Substitutions in a nanobody designed against a bacterial plasmid stabilization system protein

Target sequence: MYKLDISKKAFDFIKNLQAKQFKQVQIAILELLKNPTPHDSKALVNYPNLFRKDIGEYRVVYRYDTEVVYIMLVDKRNDDEIYKQLKRLS

Starting nanobody (VHH) sequence, numbered sequentially like the target: EVQLVESGGGLVQAGESLRLSCAASGSTKGIYRVGWYRQPPGKQREGVAAIYTDGSTRYAESVKGRFAISKANAKNTVYLQMNSLRPEDTAVYYCKVLTILDTYWGQGTQVTVSS

Predicted structure:
Amino acid sequence: MYKLDISKKAFDFIKNLQAKQFKQVQIAILELLKNPTPHDSKALVNYPNLFRKDIGEYRVVYRYDTEVVYIMLVDKRNDDEIYKQLKRLS
Amino acid sequence: EVQLVESGGGLVQAGESLRLSCAASGSTKGIYRVGWYRQPPGKQREGVAAIYTDGSTRYAESVKGRFAISKANAKNTVYLQMNSLRPEDTAVYYCKVLTILDTYWGQGTQVTVSS
């Protein structure tokens, strides 16, 4: 089982979710710690080390190494918005 | 790519101080967290201190009050001030830098504290 590293930005977003969505996103993150390459995860275009996994109306952007899953961003599913945030942060 | 160079290690007596430096170069715009880790002889690597882009800091319980992490943004350098050193602080100290795209580790610097 991988260790979790969650960015402040991702944590703050998740913390403000309503209870049902909070639980759904938490469970999805925990499942990534068991398997960071589930069949419903896709690599991001132009960011080959980053992956996305969609949970309801939300998207988790993450990367991983042999020991740790790094949760970088969590936001509403919107391809344009996620790429805008990645450009600002990179 | 980010390249990291640690410096400032050495041999000191218990109760003395050292300051470690971690200088980052290359693609440094995406750095959002810098941390210090240490690997004591025969033990697993453990976290010591971290500093975030907003300047907030976190410390391992064993070093609180003795160690201080800081940054000099103009130099892309993070420091670890280690005061009141104890023999159990003896370890190889590593700088770890997190960017959005990847994780980078320094080569390590040896700190040895004799009694």
């Amino acid at each position: 089982m991988y260790k979790l590293d969650i960015s402040k930005k991702a944590f703050d977003f998740i913390k403000n979710l309503q209870a049902k969505q909070f639980k759904q996103v938490q469970i999805a993150i925990l499942e990534l710690l068991k398997n960071p390459t589930p069949h419903d995860s896709k690599a991001l275009v132009n960011y080959p080390n980053l992956f996305r996994k969609d949970i309801g109306e939300y998207r988790v952007v993450y990367r991983y190494d042999t020991e740790v899953v790094y949760i970088m961003l969590v936001d509403k599913r919107n391809d344009d918005e996620i790429y805008k945030q990645l450009k600002r942060l990179s | 790519e980010v390249q990291l160079v640690e410096s400032g290690g050495g041999l000191v007596q218990a109760g003395e101080s050292l300051r470690l430096s971690c200088a980052a170069s290359g693609s440094t715009k995406g750095i959002y967290r810098v941390g210090w880790y240490r690997q004591p002889p025969g033990k697993q690597r453990e976290g010591v201190a971290a500093i975030y882009t907003d300047g907030s800091t976190r410390y391992a319980e064993s070093v609180k009050g003795r160690f201080a992490i800081s940054k000099a943004n103009a130099k892309n350098t993070v420091y670890l001030q280690m005061n009141s050193l104890r023999p159990e602080d003896t370890a190889v100290y590593y700088c770890k830098v997190l960017t959005i795209l990847d994780t980078y580790w320094g080569q390590g610097t040896q700190v040895t504290v004799s009694s």

All structures and binding outcomes below were computed, and none had experimental support.

The first mutant carried T to D at position 53 of the nanobody, in CDR2. Modelled in complex with the target, it was seemingly a stronger binder than the starting design. Neither T53 nor D53 made a persistent contact, so the contacts did not explain the gain, although an added negative charge may have suited the lysine-rich target surface. This mutant became the parent.

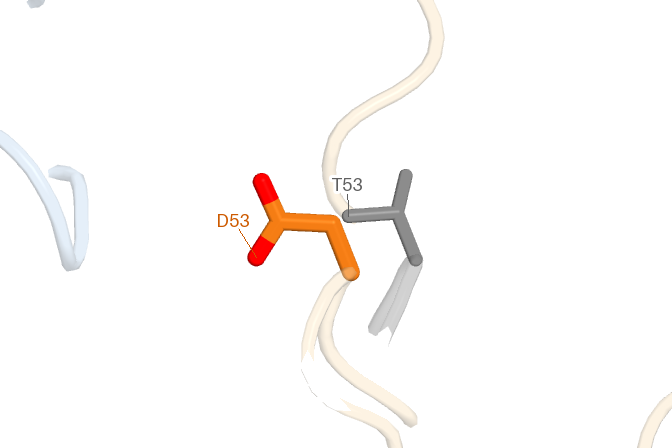
T to D at position 53, with no target residue near enough to draw; in the close-ups, old side chains are gray, new ones orange and target residues blue. Each close-up shows one of several predicted models, with close polar atoms joined by dashes; the description keeps to bonds found in a majority of the models.

The next mutant combined T to I at position 99, L to D at position 101 and D to P at position 102, all in CDR3. The prediction was that together they weakened binding. The nanobody adopted a different pose, and the backbone hydrogen bonds from positions 99 and 102 to target R63 disappeared. L101 had rested against target Y47, L50 and S90, whereas D101 lay against target K9. A charge is poorly suited to a largely hydrophobic patch, and proline restricts the backbone, so either could have displaced the loop. The parent was retained.

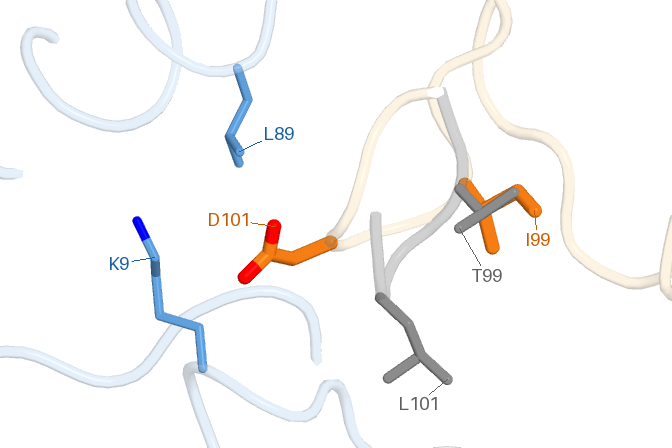
L to D at position 101 and T to I at position 99, with target K9 and L89 and the old nanobody laid onto the new pose.

K to F at position 96, at the base of CDR3, was predicted to be highly detrimental relative to the parent. K96 had only grazed target Y70, yet the mutant could not be placed on the target with confidence. So slight a contact did not account for the loss, which may have reflected the missing charge or the bulk of the ring. The substitution was dropped.

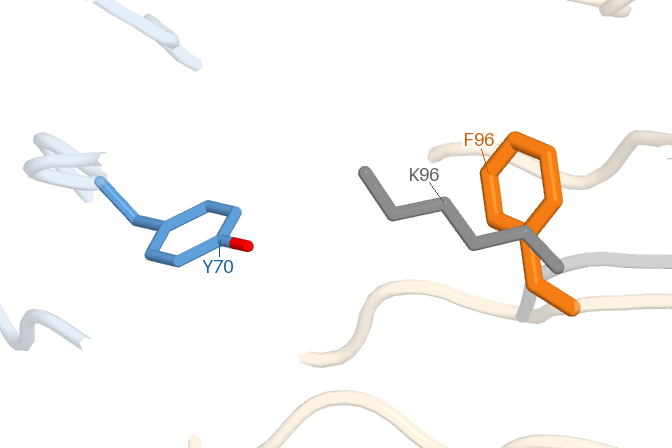
K to F at position 96, shown with target Y70.

The variant with D to N at position 102 appeared in the model to bind about as well as the parent. N102 kept the backbone hydrogen bond to target R63 and added a hydrogen bond to target N49. Neither the extra bond nor the removal of the charge seemed to matter much, and the parent was unchanged.

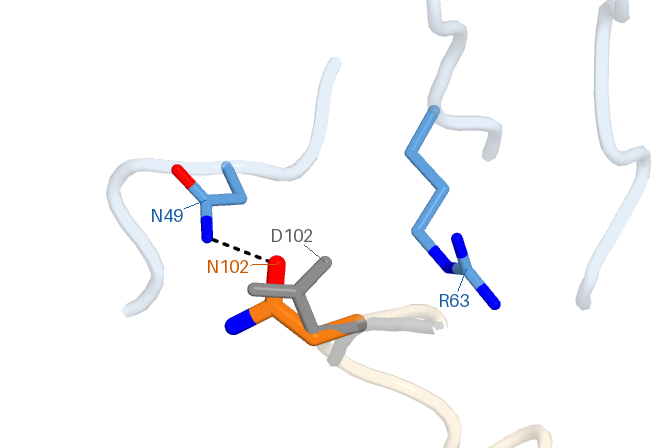
D to N at position 102, shown with target N49 and R63.

The calculations suggested that T to F at position 103, in CDR3, greatly weakened binding. T103 had formed a hydrogen bond with target R63, and no reliable pose was found with F103. Phenylalanine lacks a hydroxyl and needs much more room, which probably made it a poor neighbor for the arginine. T103 was kept.

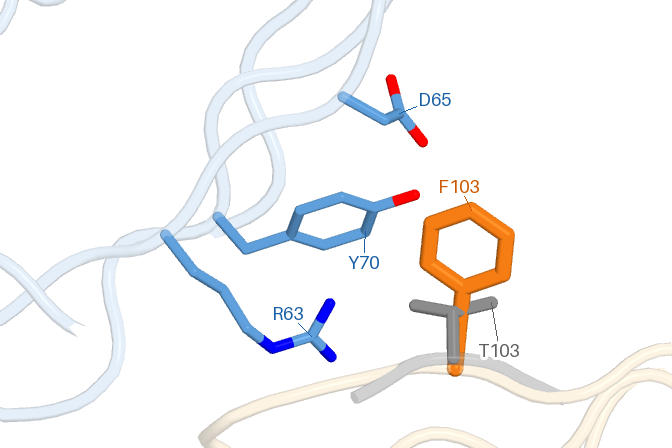
T to F at position 103, laid onto the parent's pose, with target R63, D65 and Y70.

D to Q at position 102 was likely neutral for predicted binding. Like aspartate and asparagine, glutamine preserved the backbone hydrogen bond to target R63. A main-chain contact would explain why polar side chains of differing length and charge were interchangeable here. The parent was not replaced.

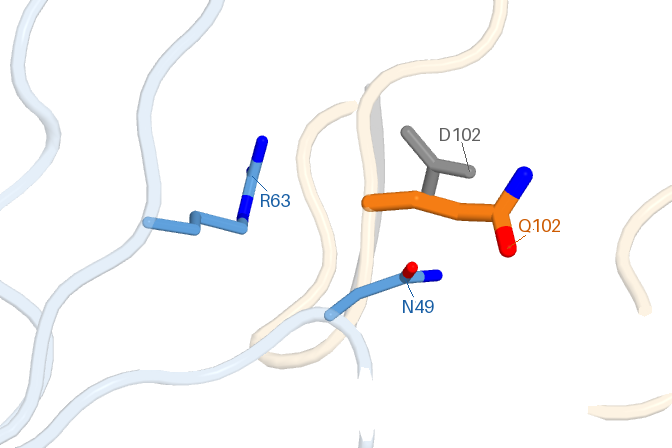
D to Q at position 102, shown with target N49 and R63.

With R to Y at position 33, in CDR1, the modelled nanobody was seemingly a far weaker binder. R33 had formed a salt bridge with target D5, whereas the mutant had no well-defined binding mode. An uncharged ring cannot replace that ion pair, which suggested that D5 needed a positive partner here. R33 was retained.

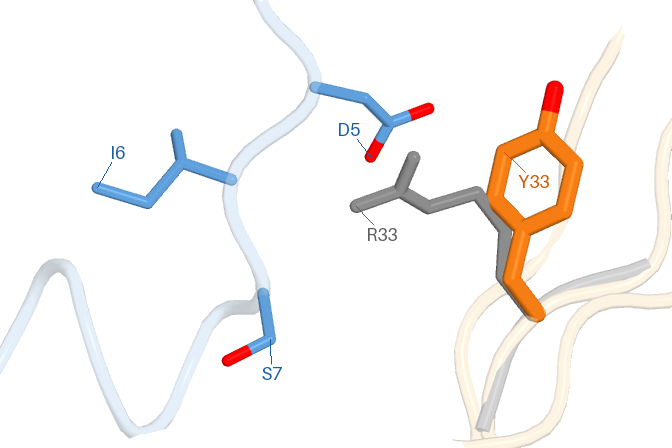
R to Y at position 33, laid onto the parent's pose, with target D5, I6 and S7.

R to W at position 33, I to E at position 100 and D to G at position 102 were introduced together. The prediction was a large loss of binding, with no dependable pose. Tryptophan, like tyrosine, could not supply the salt bridge to target D5. I100 had been nestled among target M72, L73, L86 and L89, an unfavorable setting for a carboxylate, and glycine may have loosened the backbone that bonded to target R63. These effects could not be separated, and the mutant was discarded.

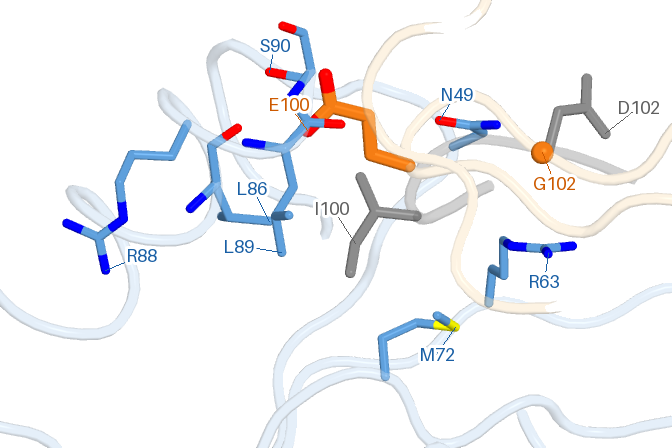
I to E at position 100 and D to G at position 102, laid onto the parent's pose, with target residues including R63, M72, L86 and L89.

The combination of Y to R at position 32, D to V at position 54 and L to I at position 101 was computed to be strongly detrimental. In the parent, Y32 in CDR1 had contacted target S7 and M72, D54 in CDR2 had lain against target K8, and L101 had covered target Y47, L50 and S90. The mutant gave no trustworthy complex. Placing a charge beside methionine, removing an acid beside lysine and reshaping the leucine were all plausible causes. None of the substitutions was carried forward.

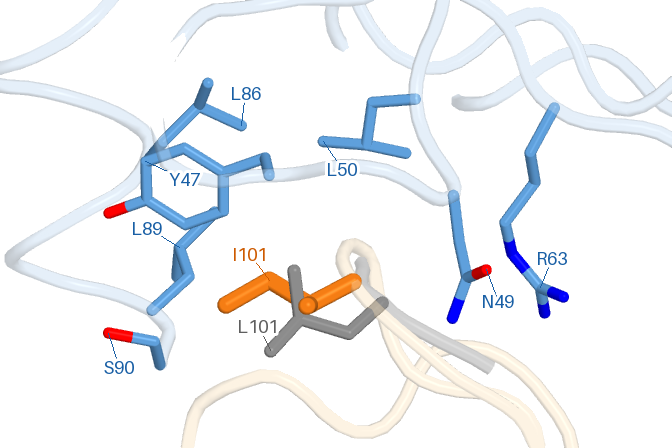
L to I at position 101, shown with target residues including Y47, L50 and S90.

The variant with L to N at position 98, in CDR3, was modelled as a much weaker binder. L98 had packed against the ring of target Y70, and with N98 the pose became uncertain. An amide of similar size offers little nonpolar surface, so the result pointed to a need for hydrophobic contact. L98 was kept.

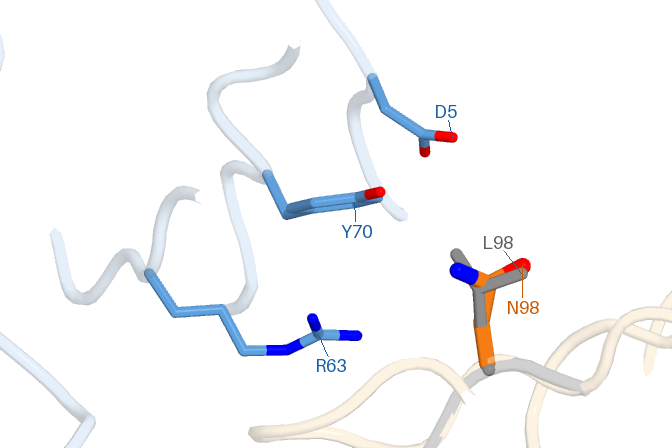
L to N at position 98, laid onto the parent's pose, with target D5, R63 and Y70.

The calculations indicated that Y to L at position 32 greatly strengthened binding. Y32 had leaned on target S7 and M72, whereas L32 packed against target L89. Contacts also appeared elsewhere: nanobody Y52 met target K8, K96 formed a salt bridge with target D5, and L98 reached target M72. The smaller aliphatic side chain probably let the surfaces settle closer together while pairing well with the target leucine. This mutant became the new parent.

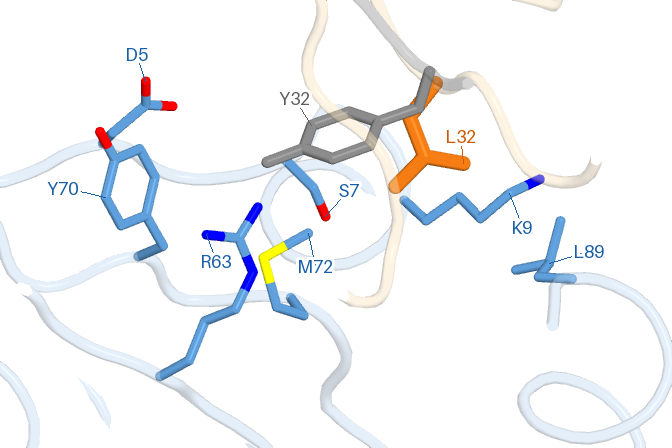
Y to L at position 32, shown with target residues including D5, S7, M72 and L89.

L to F at position 98 was predicted to be very unfavorable relative to this parent. L98 had fitted against both target Y70 and M72, but F98 yielded no convincing pose. Taken with the asparagine result, this implied that the site required the right size and shape as well as hydrophobicity. The substitution was not adopted.

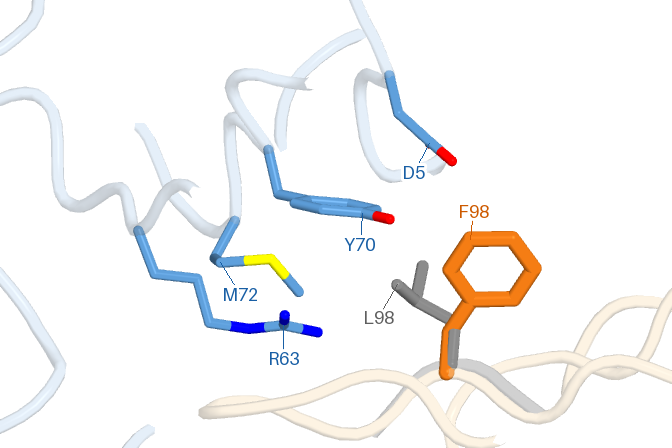
L to F at position 98, laid onto the parent's pose, with target D5, R63, Y70 and M72.

A mutant carrying Y to W at position 52, K to S at position 96 and L to R at position 101 appeared far weaker in the modelled complex. W52 exchanged the contact with target K8 for packing along target D5, I6 and S7, with a hydrogen bond to D5. However, S96 lost the salt bridge to D5, and R101 touched only Y47 of the target patch that leucine had covered. The new tryptophan contacts apparently did not offset these losses, and the parent stood.

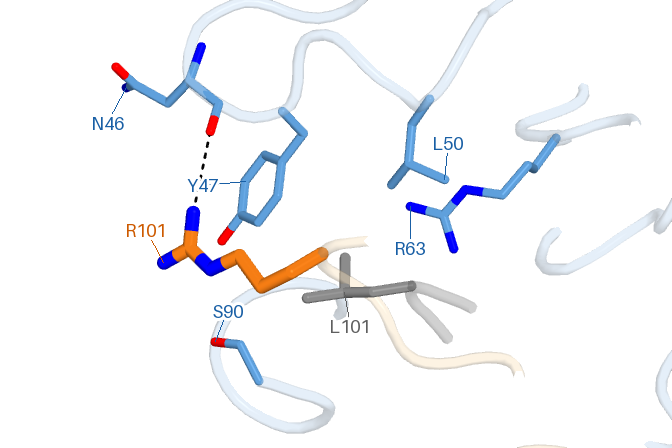
L to R at position 101, shown with target residues including Y47, L50 and S90.

For Y to Q at position 52, K to S at position 96 and I to Y at position 100, the joint prediction was much weaker binding. No pose could be assigned with confidence. Serine again removed a positive partner of target D5, and glutamine removed the ring that had met target K8. Tyrosine may also have been too large for the site of I100, among target M72, L73, L86, L89 and S90. No single cause was isolated, and all three were dropped.

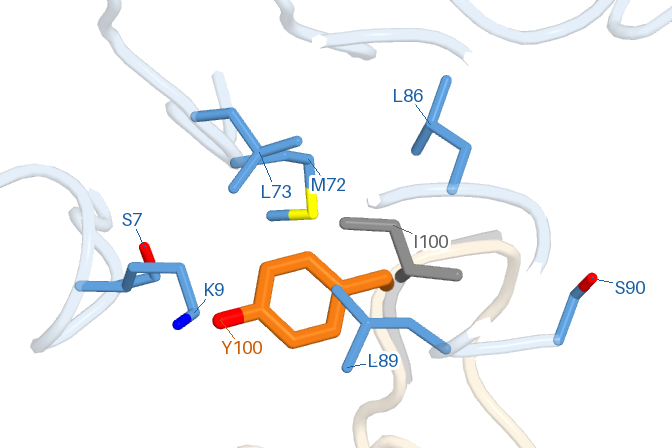
I to Y at position 100, shown with target residues including M72, L73, L86 and L89.

Y to L at position 52, I to E at position 100 and L to I at position 101 were together computed to be severely detrimental. The placement of the nanobody was again unresolved. Glutamate among the hydrophobic target residues around position 100 was a likely contributor, although the contacts of Y52 with target K8 and of L101 with target Y47 and L50 were also at stake. The parent was kept.

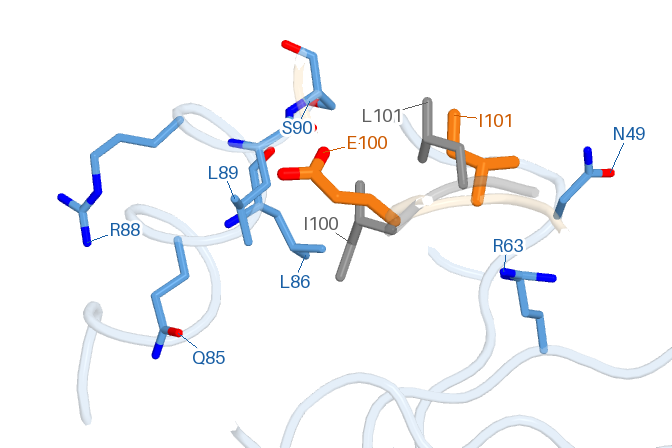
I to E at position 100 and L to I at position 101, laid onto the parent's pose, with target residues including R63, L86, L89 and S90.

The variant with K to R at position 29, in CDR1, K to R at position 96 and L to M at position 101 was seemingly a far weaker binder in the model. R29, like K29, only brushed target R88 and L89, and R96 kept the salt bridge to target D5. M101 stayed on target Y47 and L50 and gained a backbone hydrogen bond to target N49, but left S90. Packing was also lost between nanobody L98 and target M72, nanobody I100 and target S90, and nanobody T103 and target Y70. These conservative substitutions thus appeared to loosen CDR3 as a whole, and were not retained.

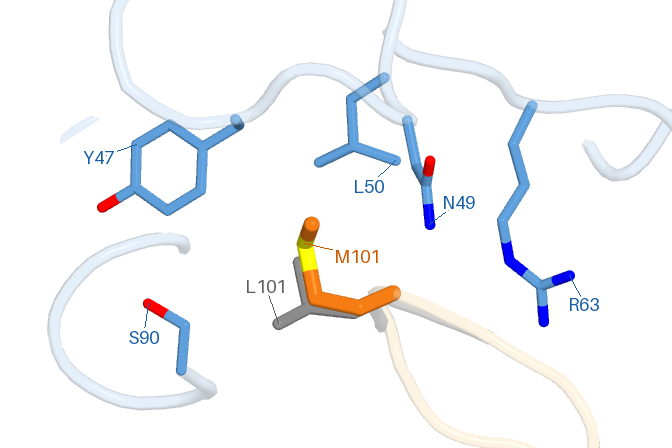
L to M at position 101, shown with target Y47, N49, L50, R63 and S90.

The calculations suggested that D to S at position 53, L to I at position 101 and D to S at position 102 jointly weakened binding. In this parent D53 had formed a salt bridge with target K9, which serine lost. I101 reached only target Y47, and nanobody L32 lost its contact with target L89. Because S102 preserved the backbone hydrogen bond to target R63, the missing ion pair and reduced packing were the likelier causes. The parent was unchanged.

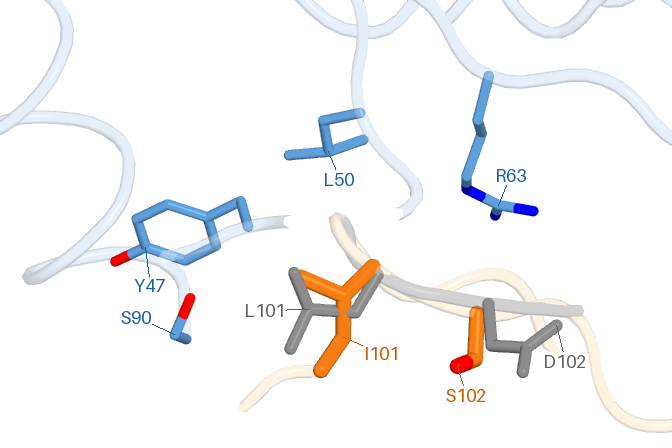
L to I at position 101 and D to S at position 102, shown with target Y47, L50, R63 and S90.

D to S at position 54 was, by prediction, highly detrimental relative to the parent. D54 had both packed against target K8 and formed a salt bridge with it, and the mutant lacked a credible pose. Serine is shorter and uncharged, so this single substitution supported an important role for the acid beside K8. D54 was retained.

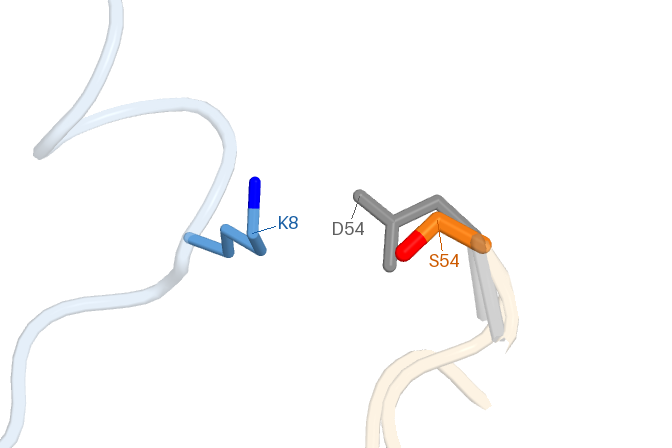
D to S at position 54, laid onto the parent's pose, with target K8.

The mutant with T to I at position 57, in CDR2, T to M at position 99 and D to N at position 102 was modelled as a stronger binder. Position 57 made no lasting contact before or after, and M99 and N102 both kept their backbone hydrogen bonds to target R63. The contact gained was between nanobody L98 and target S7, which explained the improvement only weakly. N102 alone had been neutral in an earlier parent, but no individual substitution could be credited here. All three were carried forward.

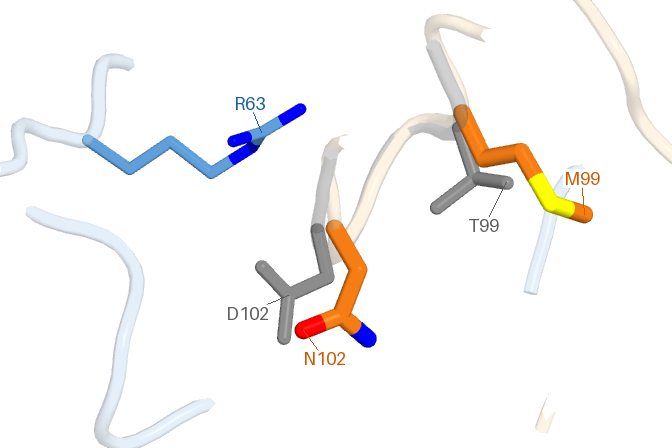
T to M at position 99 and D to N at position 102, shown with target R63.

This last mutant was the best design overall and was predicted to bind far more strongly than the starting nanobody, with a confidently modelled interface. It differed from the start by L32, D53, I57, M99 and N102.

Final sequence: EVQLVESGGGLVQAGESLRLSCAASGSTKGILRVGWYRQPPGKQREGVAAIYDDGSIRYAESVKGRFAISKANAKNTVYLQMNSLRPEDTAVYYCKVLMILNTYWGQGTQVTVSS

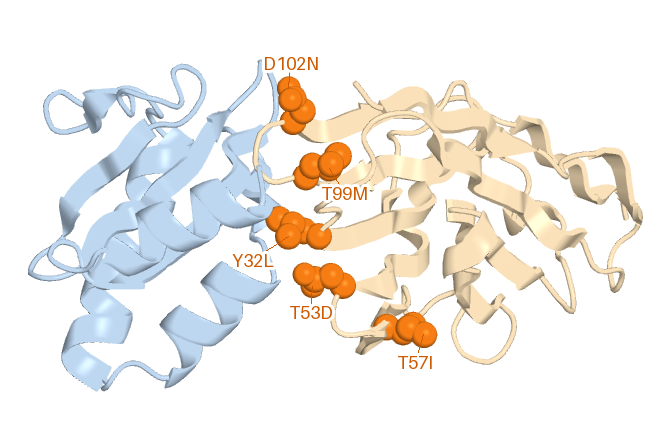
The final complex, with the target in pale blue, the nanobody in pale orange and the side chains that differ from the start as orange spheres.

Overall, the predictions favored a closely fitted, largely aliphatic surface. Nanobody L32 met target L89, L98 lay against target S7, Y70 and M72, I100 sat among target M72, L73, L86 and L89, and L101 covered target Y47, L50 and S90. Target R63 was held by the nanobody backbone at positions 99, 100 and 102 and by the small, polar T103, while position 102 tolerated several polar side chains. The models also favored complementary charges, with nanobody R33 and K96 paired with target D5, D53 with target K9, and D54 with target K8 despite the like charge of nearby target D12. Nanobody Y52 added packing against K8.

The predictions disfavored aromatic rings at nanobody positions 33, 96, 98 and 103, a polar amide at 98 and loss of the acid at 54, and preferred leucine to tyrosine at 32. Every mutant that replaced Y52, I100 or L101 was also predicted to bind more weakly, although these positions were only changed in combination with others.